The target is a TfoX N-terminal domain-containing protein from the Microbacteriaceae. Its binding site spans the face of a helix and the neighbouring strands and loops, where a hydrophobic patch is bordered by acidic side chains. The binder is a nanobody (VHH) of 116 residues. No binding measurements enter this account; every structure and outcome is predicted.

Target sequence: MTDASPNVAFDLLATRLLEDPDDDVVATEKGLHVHGKLFAFLDGDRLVLDLPASRALDLVDRGVAAPASGGVVDARGSWVGISDLEDWPELASEAHQFVGEPPVGRDS

Starting nanobody: QLQLVESGGGLVQAGGSMRLSCAASGTIVLYEMGWHRQAPGKQRELVAKITGKRTDYDDSVKGRFTISRDNTKNTVYLQMNSLKVEDTAVYYCAARYIFRADLEYWGQGTQVTVSS

Co-folded model of the target and the binder:
């Protein structure tokens, strides 16, 4: 049994997000951005994501994620690290959508 | 190892057009692709680069040159219009892995000569 390496898994994830029809993802040396905001990057063997704070707390409580840091980059919600490669596609999609949302404060 | 092969260079009169191609031996999706040029006696300089759909151009070629890519063919293009004698140079294709700057690959170059 051979597990995919985190680097290969991240490359596949990044490729899918960059080819998304919405064309709103940009890759830099720091990681993946939506509308200029960092939402995902690889840190060692972990995918670090910016997720809604309540979602991040739930994932940490369930042992799916661990607290993480974006360094000098503040999260919109909370940074968490995801070690299980099987969880990366869904959670990265959640982070992409969350960070890409317009700010709250418009009518309706 | 990513291998890059340029083609499409040659001789063209000023005011003319030329399209360069750069064929890669593998996928280019995770690479910033670029064209550089080196005129005799000058340093190699960036002409254009493309990452995803975002493009950047040197001021001397804006409005005249267009970089594009076809990820299904692993090929990058440089369309050069309104060519000037000053555009005469060897043109190089380059690929830099987005997440690590030290992974960079270069082609052998193709000569573009613009005659007056």
């Amino acid at each position: 049994m051979t597990d995919a390496s985190p680097n290969v898994a991240f490359d596949l994830l990044a490729t899918r997000l960059l080819e998304d029809p919405d064309d709103d993802v940009v890759a830099t040396e720091k990681g993946l951005h939506v509308h200029g905001k960092l939402f995902a990057f690889l840190d060692g063997d972990r995918l670090v994501l910016d997720l809604p704070a309540s979602r991040a707390l739930d994932l940490v409580d369930r042992g799916v994620a661990a607290p993480a840091s974006g360094g000098v980059v503040d999260a919109r919600g909370s940074w968490v690290g995801i070690s299980d490669l099987e969880d990366w596609p869904e959670l990265a999609s959640e982070a992409h959508q969350f960070v890409g949302e317009p700010p709250v404060g418009r009518d309706s | 190892q990513l291998q890059l092969v340029e083609s499409g260079g040659g001789l063209v009169q000023a005011g003319g057009s030329m399209r360069l191609s750069c064929a890669a031996s593998g996928t280019i999706v995770l690479y910033e692709m670029g064209w550089h040029r080196q005129a005799p006696g000058k340093q190699r300089e960036l002409v254009a680069k493309i990452t995803g759909k975002r493009t950047d151009y040197d001021d001397s070629v804006k409005g005249r040159f267009t970089i594009s890519r076809d990820n299904t063919k692993n090929t990058v293009y440089l369309q050069m219009n309104s060519l000037k004698v000053e555009d005469t140079a060897v043109y190089y294709c380059a690929a830099r892995y987005i997440f690590r700057a030290d992974l960079e690959y270069w082609g052998q170059g193709t000569q573009v000569t613009v005659s007056s």

Residues are numbered sequentially along each chain, without an antibody numbering scheme. In the starting model, binder V29 and L30 of CDR1 rest on the target helix, while K53 of CDR2 reaches an acidic loop. CDR3, through binder R96, Y97, I98 and F99, extends across both helix and strands. Each trial edits the template, meaning the best design so far, and is compared with it.

Trial 1 applies T51Y+F99I to the starting design. Binder T51, in CDR2, has no stable contact, whereas F99 lies among target F10 and A14 of the helix and A27, T28, G31 and L32 of the strands. The mutant should bind less avidly than the template. No reliable binding geometry emerges. Isoleucine may fill the patch less completely than a phenyl ring, though its effect cannot be separated from that of T51Y.

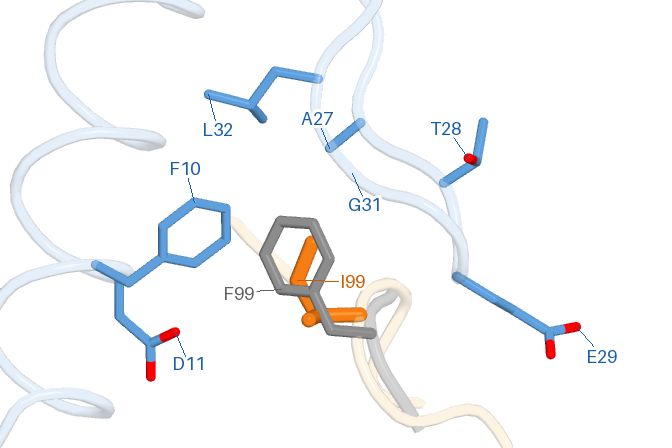
F99I near target F10, A27 and L32, with the old side chain gray, the new one orange and target residues blue. Each close-up shows one of several predicted models, with close polar atoms joined by dashes; the text goes by what most predictions agree on, which may be fewer bonds.

Trial 2, I98P+F99V, changes the same phenylalanine and its neighbour, which rests against target A27 and T28. Predicted affinity goes down, and the complex cannot be modelled with confidence. Proline constrains the backbone and valine has a short reach, so either could loosen CDR3 from the strands.

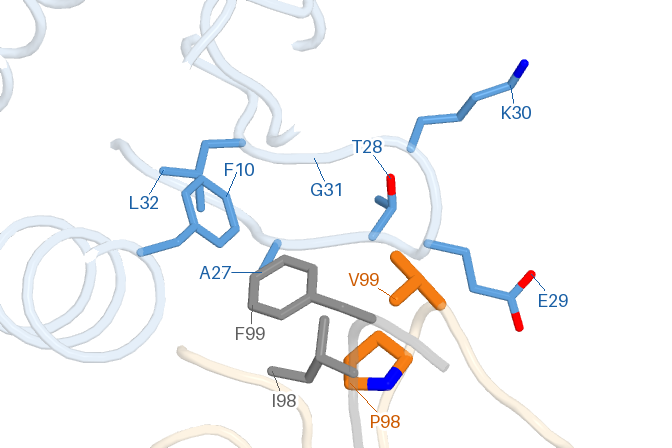
I98P+F99V superimposed on the template pose, near target F10, A27, T28 and L32.

Trial 3 is R54Q+R96K+F99H. Binder R54 in CDR2 has no persistent partner, R96 forms a salt bridge with target E29, and F99 occupies the hydrophobic patch. In terms of predicted binding, the combination is a step backward. Its placement is uncertain, but histidine is plausibly too polar for the patch, and lysine might reproduce the arginine bridge imperfectly.

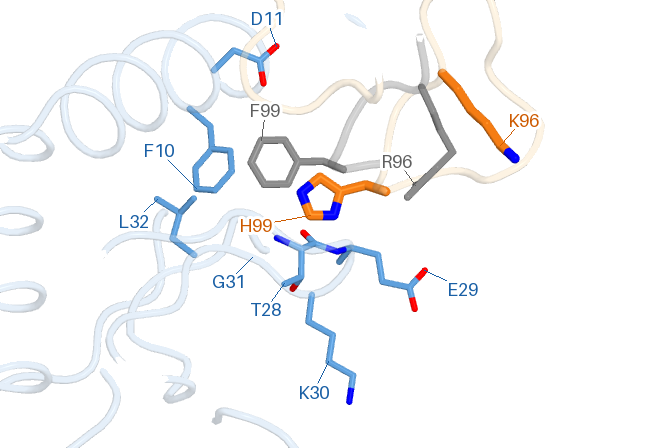
R96K and F99H beside target F10, E29 and L32.

Trial 4 makes the single edit V29I, where the valine touches T15 on the target helix. The mutant should bind more avidly than the template, and it takes over that role. Isoleucine keeps target T15 and also reaches L18 and E19, suggesting that its extra carbon buries more of the helical surface.

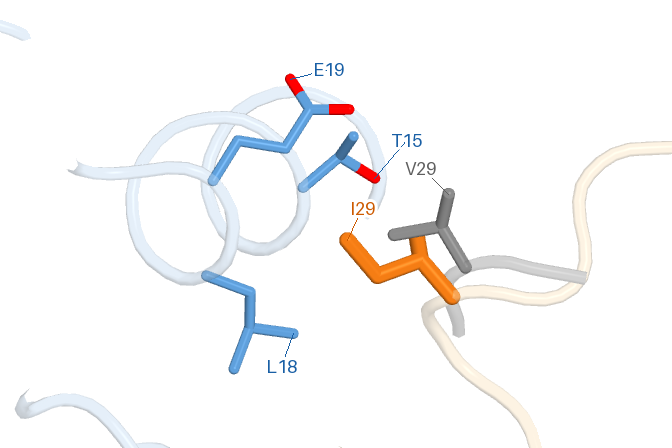
V29I beside target T15, L18 and E19.

Trial 5 introduces L30Q+Y97K. Binder L30 lies against target D11 and A14, and Y97 both touches that aspartate and hydrogen-bonds to it. Predicted affinity goes down sharply. With no dependable model of the complex, one can only infer that a polar amide suits the surface around target A14 poorly, or that lysine fits badly despite its complementary charge.

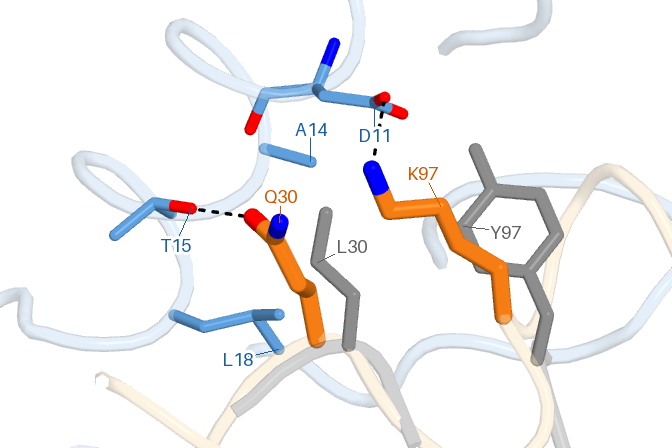
L30Q+Y97K near target D11, A14 and T15.

Trial 6, L30P+Y97L+A101G, replaces the same partners of target D11, together with a CDR3 alanine that grazes target E29. For binding, this is predicted to be a long step backward. The nanobody finds no convincing position. Proline could distort CDR1 and glycine could slacken CDR3, while leucine has no side-chain hydrogen bond to offer.

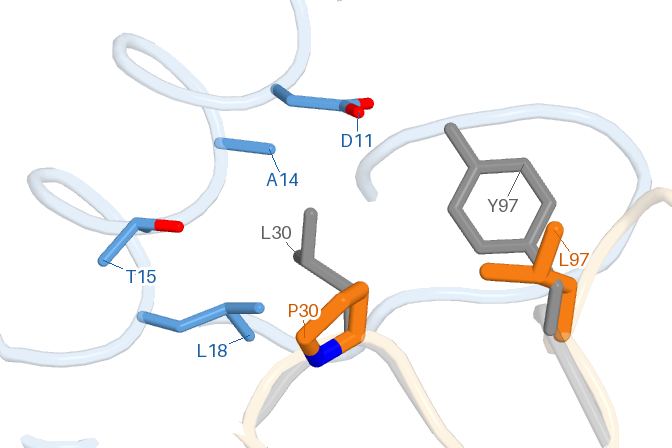
L30P and Y97L overlaid on the template pose, with target D11, A14 and T15.

Trial 7 combines I29M+L30Y+I98K. Binder I29 and L30 cover the target helix between D11 and E19, and I98 meets target A27 and T28. The mutant should bind far less avidly than the template. Its contacts cannot be assigned, although a charge against the strand and a bulky ring against the helix are both credible liabilities.

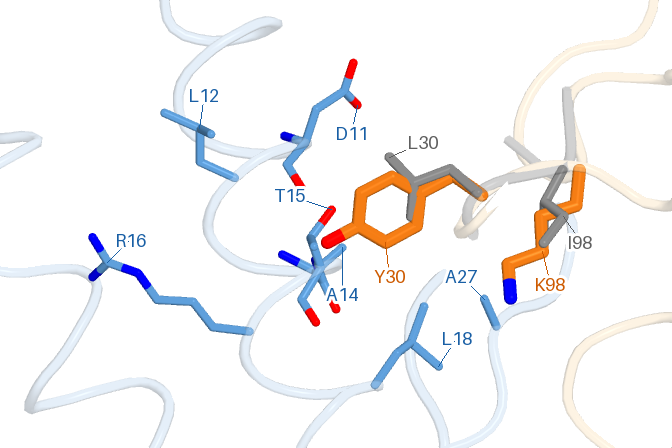
L30Y and I98K placed on the template pose, near target D11, A14, T15 and A27.

Trial 8 tests I29W+T51E+I98L. Binder I29 contacts target T15, L18 and E19, binder T51 now brushes target A27, and I98 sits on the same strand. Predicted affinity falls steeply, and no trustworthy arrangement is found. Tryptophan may crowd the helix, glutamate brings negative charge toward an acidic site, and leucine alters the shape presented to the strand; any of these could contribute.

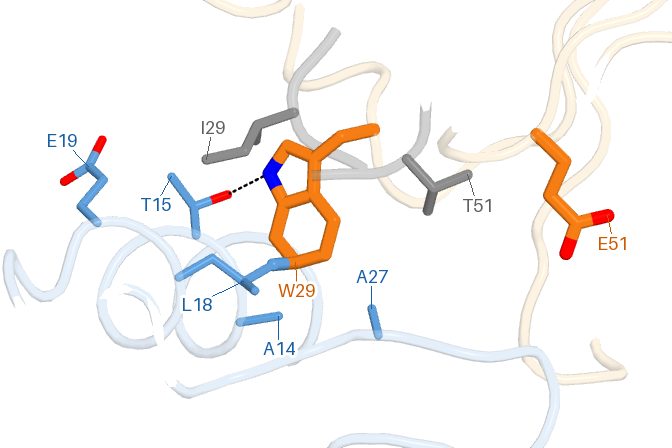
I29W and T51E with target T15, L18, E19 and A27.

Trial 9 isolates Y97S, removing the ring and hydroxyl that engage target D11. In terms of predicted binding, the edit is neither a clear gain nor a clear loss, and the template is kept. Serine makes no lasting contact, but binder R100 now forms a salt bridge with target D11. This exchange of partners probably compensates for the missing tyrosine.

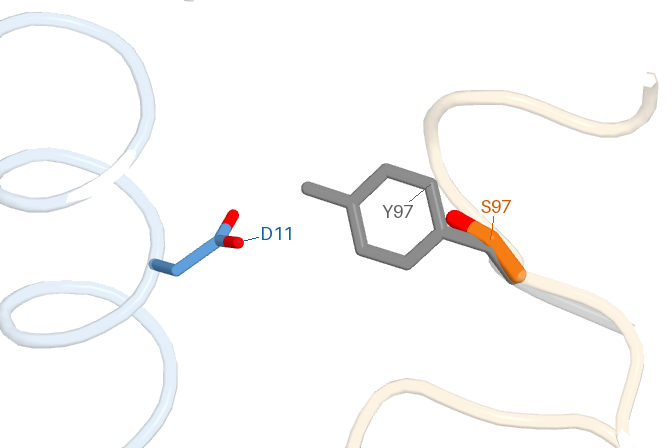
Y97S beside target D11.

Trial 10 is E32T+A101P. Binder E32, in CDR1, has no regular contact with the target, and A101 only skims target E29. The mutant should bind more avidly than the template, and both edits are carried forward. Proline packs against target E29, while threonine remains out of contact. The proline ring may add surface and stiffen CDR3, and removing a glutamate may ease repulsion from the acidic site, but the trial does not apportion the gain.

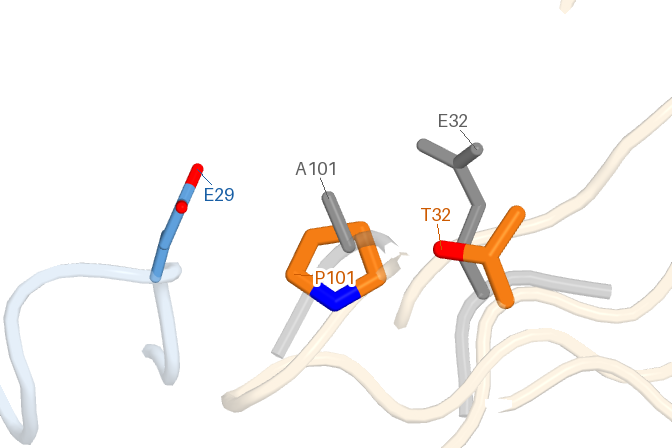
E32T+A101P with target E29.

Trial 11, L30D+F99Y, alters the leucine beside target D11 and A14 and the phenylalanine lodged between helix and strands. Predicted affinity drops greatly, leaving no well-defined complex. Aspartate would place like charge next to target D11, and the tyrosine hydroxyl would enter a largely nonpolar space, so both are plausible causes.

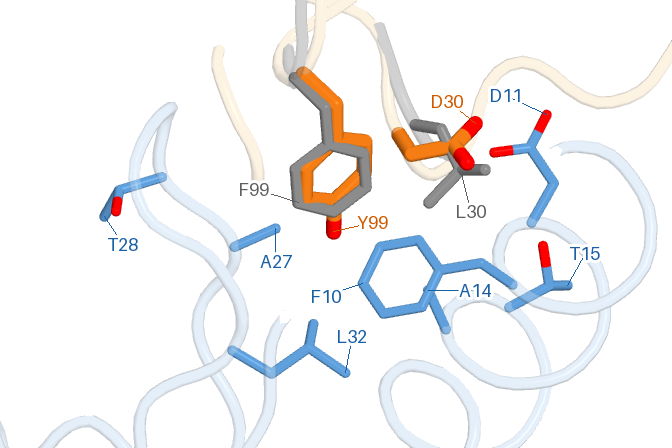
L30D+F99Y superimposed on the template pose, among target F10, D11, A14 and L32.

Trial 12 makes T27S+L30V+P101A. Binder T27 in CDR1 has no consistent contact, L30 touches target D11 and A14, and P101 rests on target E29. In binding terms, the set is expected to be a major step backward. The bound geometry is unresolved, so contacts cannot explain the size of the loss. Giving up the proline may contribute, but no edit is tested alone here.

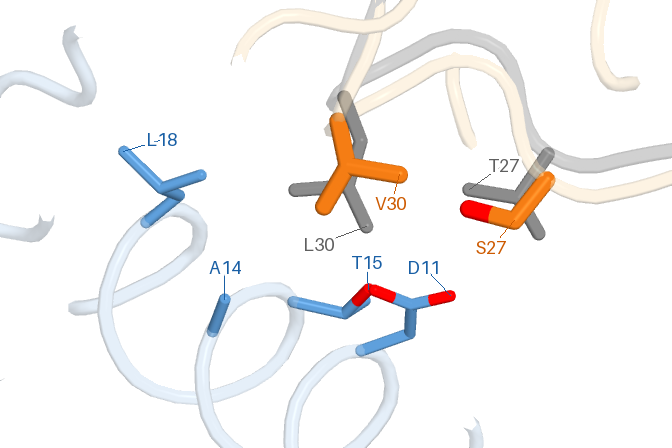
T27S and L30V near target D11, A14, T15 and L18.

Trial 13 examines I98L by itself, at the contact with target A27 and T28. The mutant should bind much less avidly than the template, and it cannot be placed reliably. Because the two side chains are isomers of similar hydrophobicity, shape is the likely explanation: branching at the β-carbon may fit the strand or hold CDR3 in a suitable conformation.

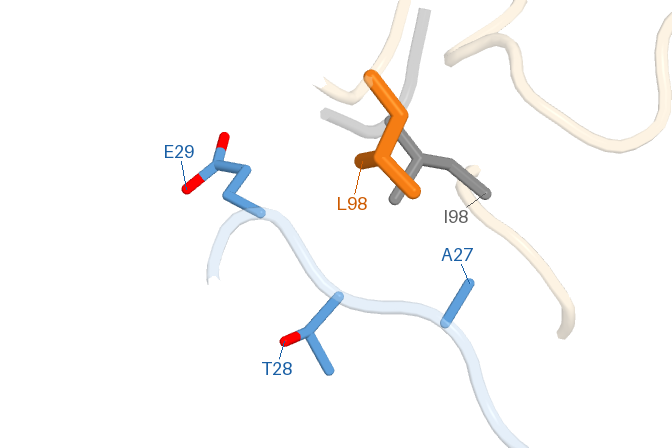
I98L beside target A27, T28 and E29.

Trial 14, K53T, replaces the CDR2 lysine that forms a salt bridge with D23 in a target loop. Predicted affinity goes down. Threonine, short and uncharged, has no sustained contact, which implies that this peripheral charge pair makes a real contribution in the model.

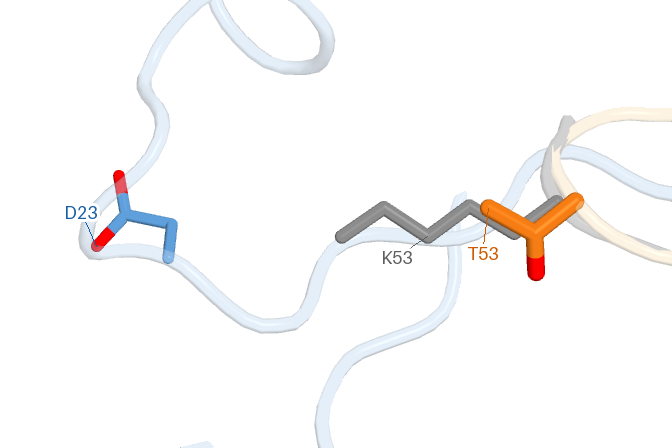
K53T beside target D23.

Trial 15 introduces I29L+L30V+Y97H. In the current template, binder I29 touches target T15 and L18, L30 touches target D11 and A14, and Y97 packs against and hydrogen-bonds to that aspartate. In terms of predicted binding, the combination is an improvement, and it becomes the template. Binder L29 now meets target L18 and E19, while V30 retains the packing and H97 the hydrogen bond at target D11. The unedited binder R100 also gains contact with target N7 and a salt bridge to D11. Smaller residues at positions 30 and 97 may give the arginine access, as serine appears to do in trial 9. The result also shows that L30V, present in trial 12, is acceptable in at least one context.

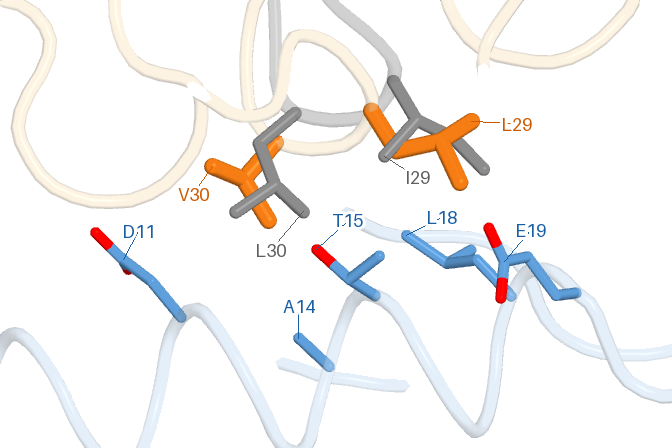
I29L and L30V along target D11, A14, L18 and E19.

Trial 16 is R54V+R100H. Binder R54 still lacks a steady partner, whereas R100 engages target N7 and D11. The mutant should bind less avidly than the template. Valine likewise makes no stable contact; histidine hydrogen-bonds to target N7 but forms no salt bridge, and binder F99 loses its contact with target L32. The lost charge pair, perhaps with a small shift of CDR3, is the likeliest cause.

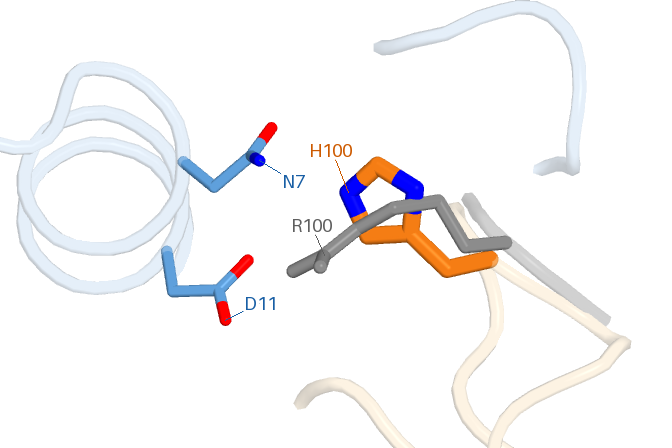
R100H with target N7 and D11.

Trial 17, H97F+R100N, changes both the histidine that hydrogen-bonds to target D11 and the arginine that pairs with it and touches target N7. Predicted affinity declines severely, and no credible pose remains. Phenylalanine cannot donate the hydrogen bond and asparagine has no charge, so the aspartate may be left without an adequate polar partner.

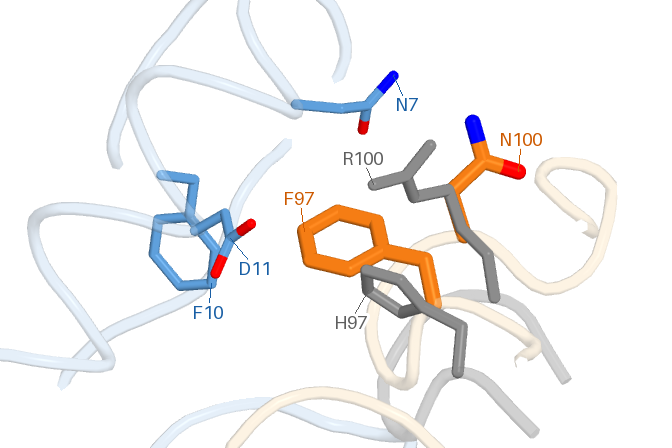
H97F+R100N near target N7, F10 and D11.

Trial 18 tests V30N+F99L+R100T. Binder V30 touches target D11, F99 fills the hydrophobic patch, and R100 spans target N7 and D11. As regards binding, this is computed to be a large step backward. The new contacts are indeterminate, but the edits remove an aromatic ring, a positive charge and a nonpolar helix contact together, and these costs may accumulate.

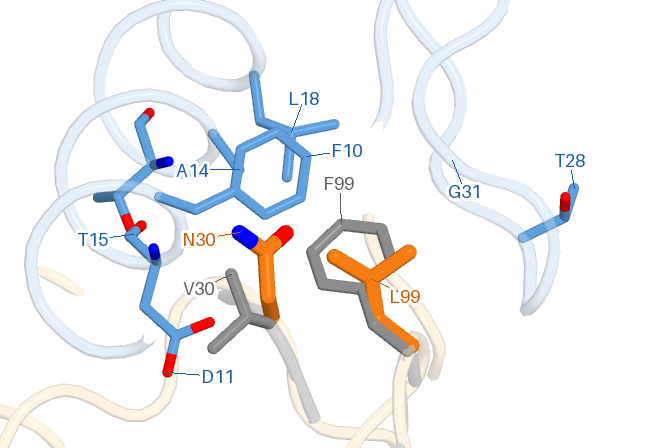
V30N and F99L overlaid on the template pose, near target F10, D11, A14 and G31.

Trial 19 makes R54K+I98L+F99L. Binder R54 has no fixed contact, I98 lies on target A27 and T28, and F99 bridges helix and strands. The mutant should bind far less avidly than the template. Lysine stays unengaged. Binder L98 keeps target A27 and gains a backbone-to-backbone hydrogen bond with target E29, but loses T28. Binder L99 retains target F10, A27 and G31 while relinquishing A14, T28 and L32, and binder V30 picks up target A14. The new contacts apparently fail to offset the thinner central packing, although trial 13 suggests that I98L could account for much of the loss.

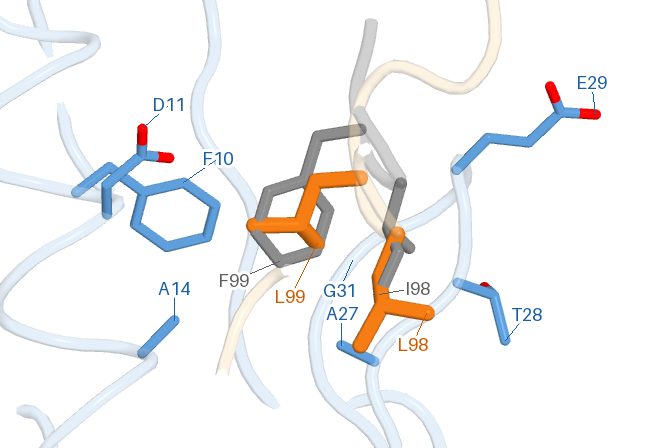
I98L and F99L among target F10, A14, A27, T28 and E29.

The best design overall is that of trial 15, which differs from the start by V29L+L30V+E32T+Y97H+A101P. It is predicted to bind far better than the starting nanobody, and its interface is modelled with moderate confidence.

Final nanobody: QLQLVESGGGLVQAGGSMRLSCAASGTILVYTMGWHRQAPGKQRELVAKITGKRTDYDDSVKGRFTISRDNTKNTVYLQMNSLKVEDTAVYYCAARHIFRPDLEYWGQGTQVTVSS

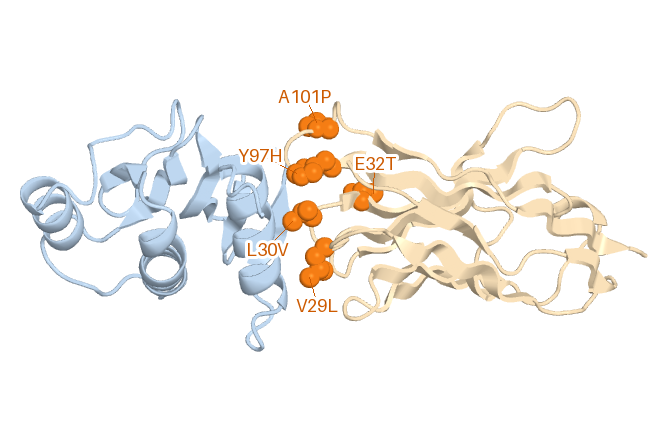
The final complex, with the target pale blue, the binder pale orange and side chains that differ from the start as orange spheres.

The predictions favor a binder with a closely fitted hydrophobic centre and positive charge at its edges. Binder I98 and F99 form that centre, with a β-branched side chain on target A27 and T28 and a phenyl ring between helix and strands. Even leucine is a poor substitute at position 98, and every variant lacking F99 is predicted to bind less well, although none changes it alone. At the edges, the models favor binder K53 opposite target D23, and binder R100 opposite target D11. Position 97 can supply a further hydrogen bond to that aspartate, but seems more forgiving while the arginine is available.

Along the helix, the preferred designs carry isoleucine or leucine at binder position 29 and, depending on context, leucine or valine at 30. Binder P101 against target E29 is favored in combination with E32T. The changes to avoid, on these predictions, are reshaping binder positions 98 and 99, and depriving target D11 or D23 of a charged partner. More tentatively, since they appear only alongside other edits, polar, acidic, aromatic or proline residues at binder position 30 are also best avoided.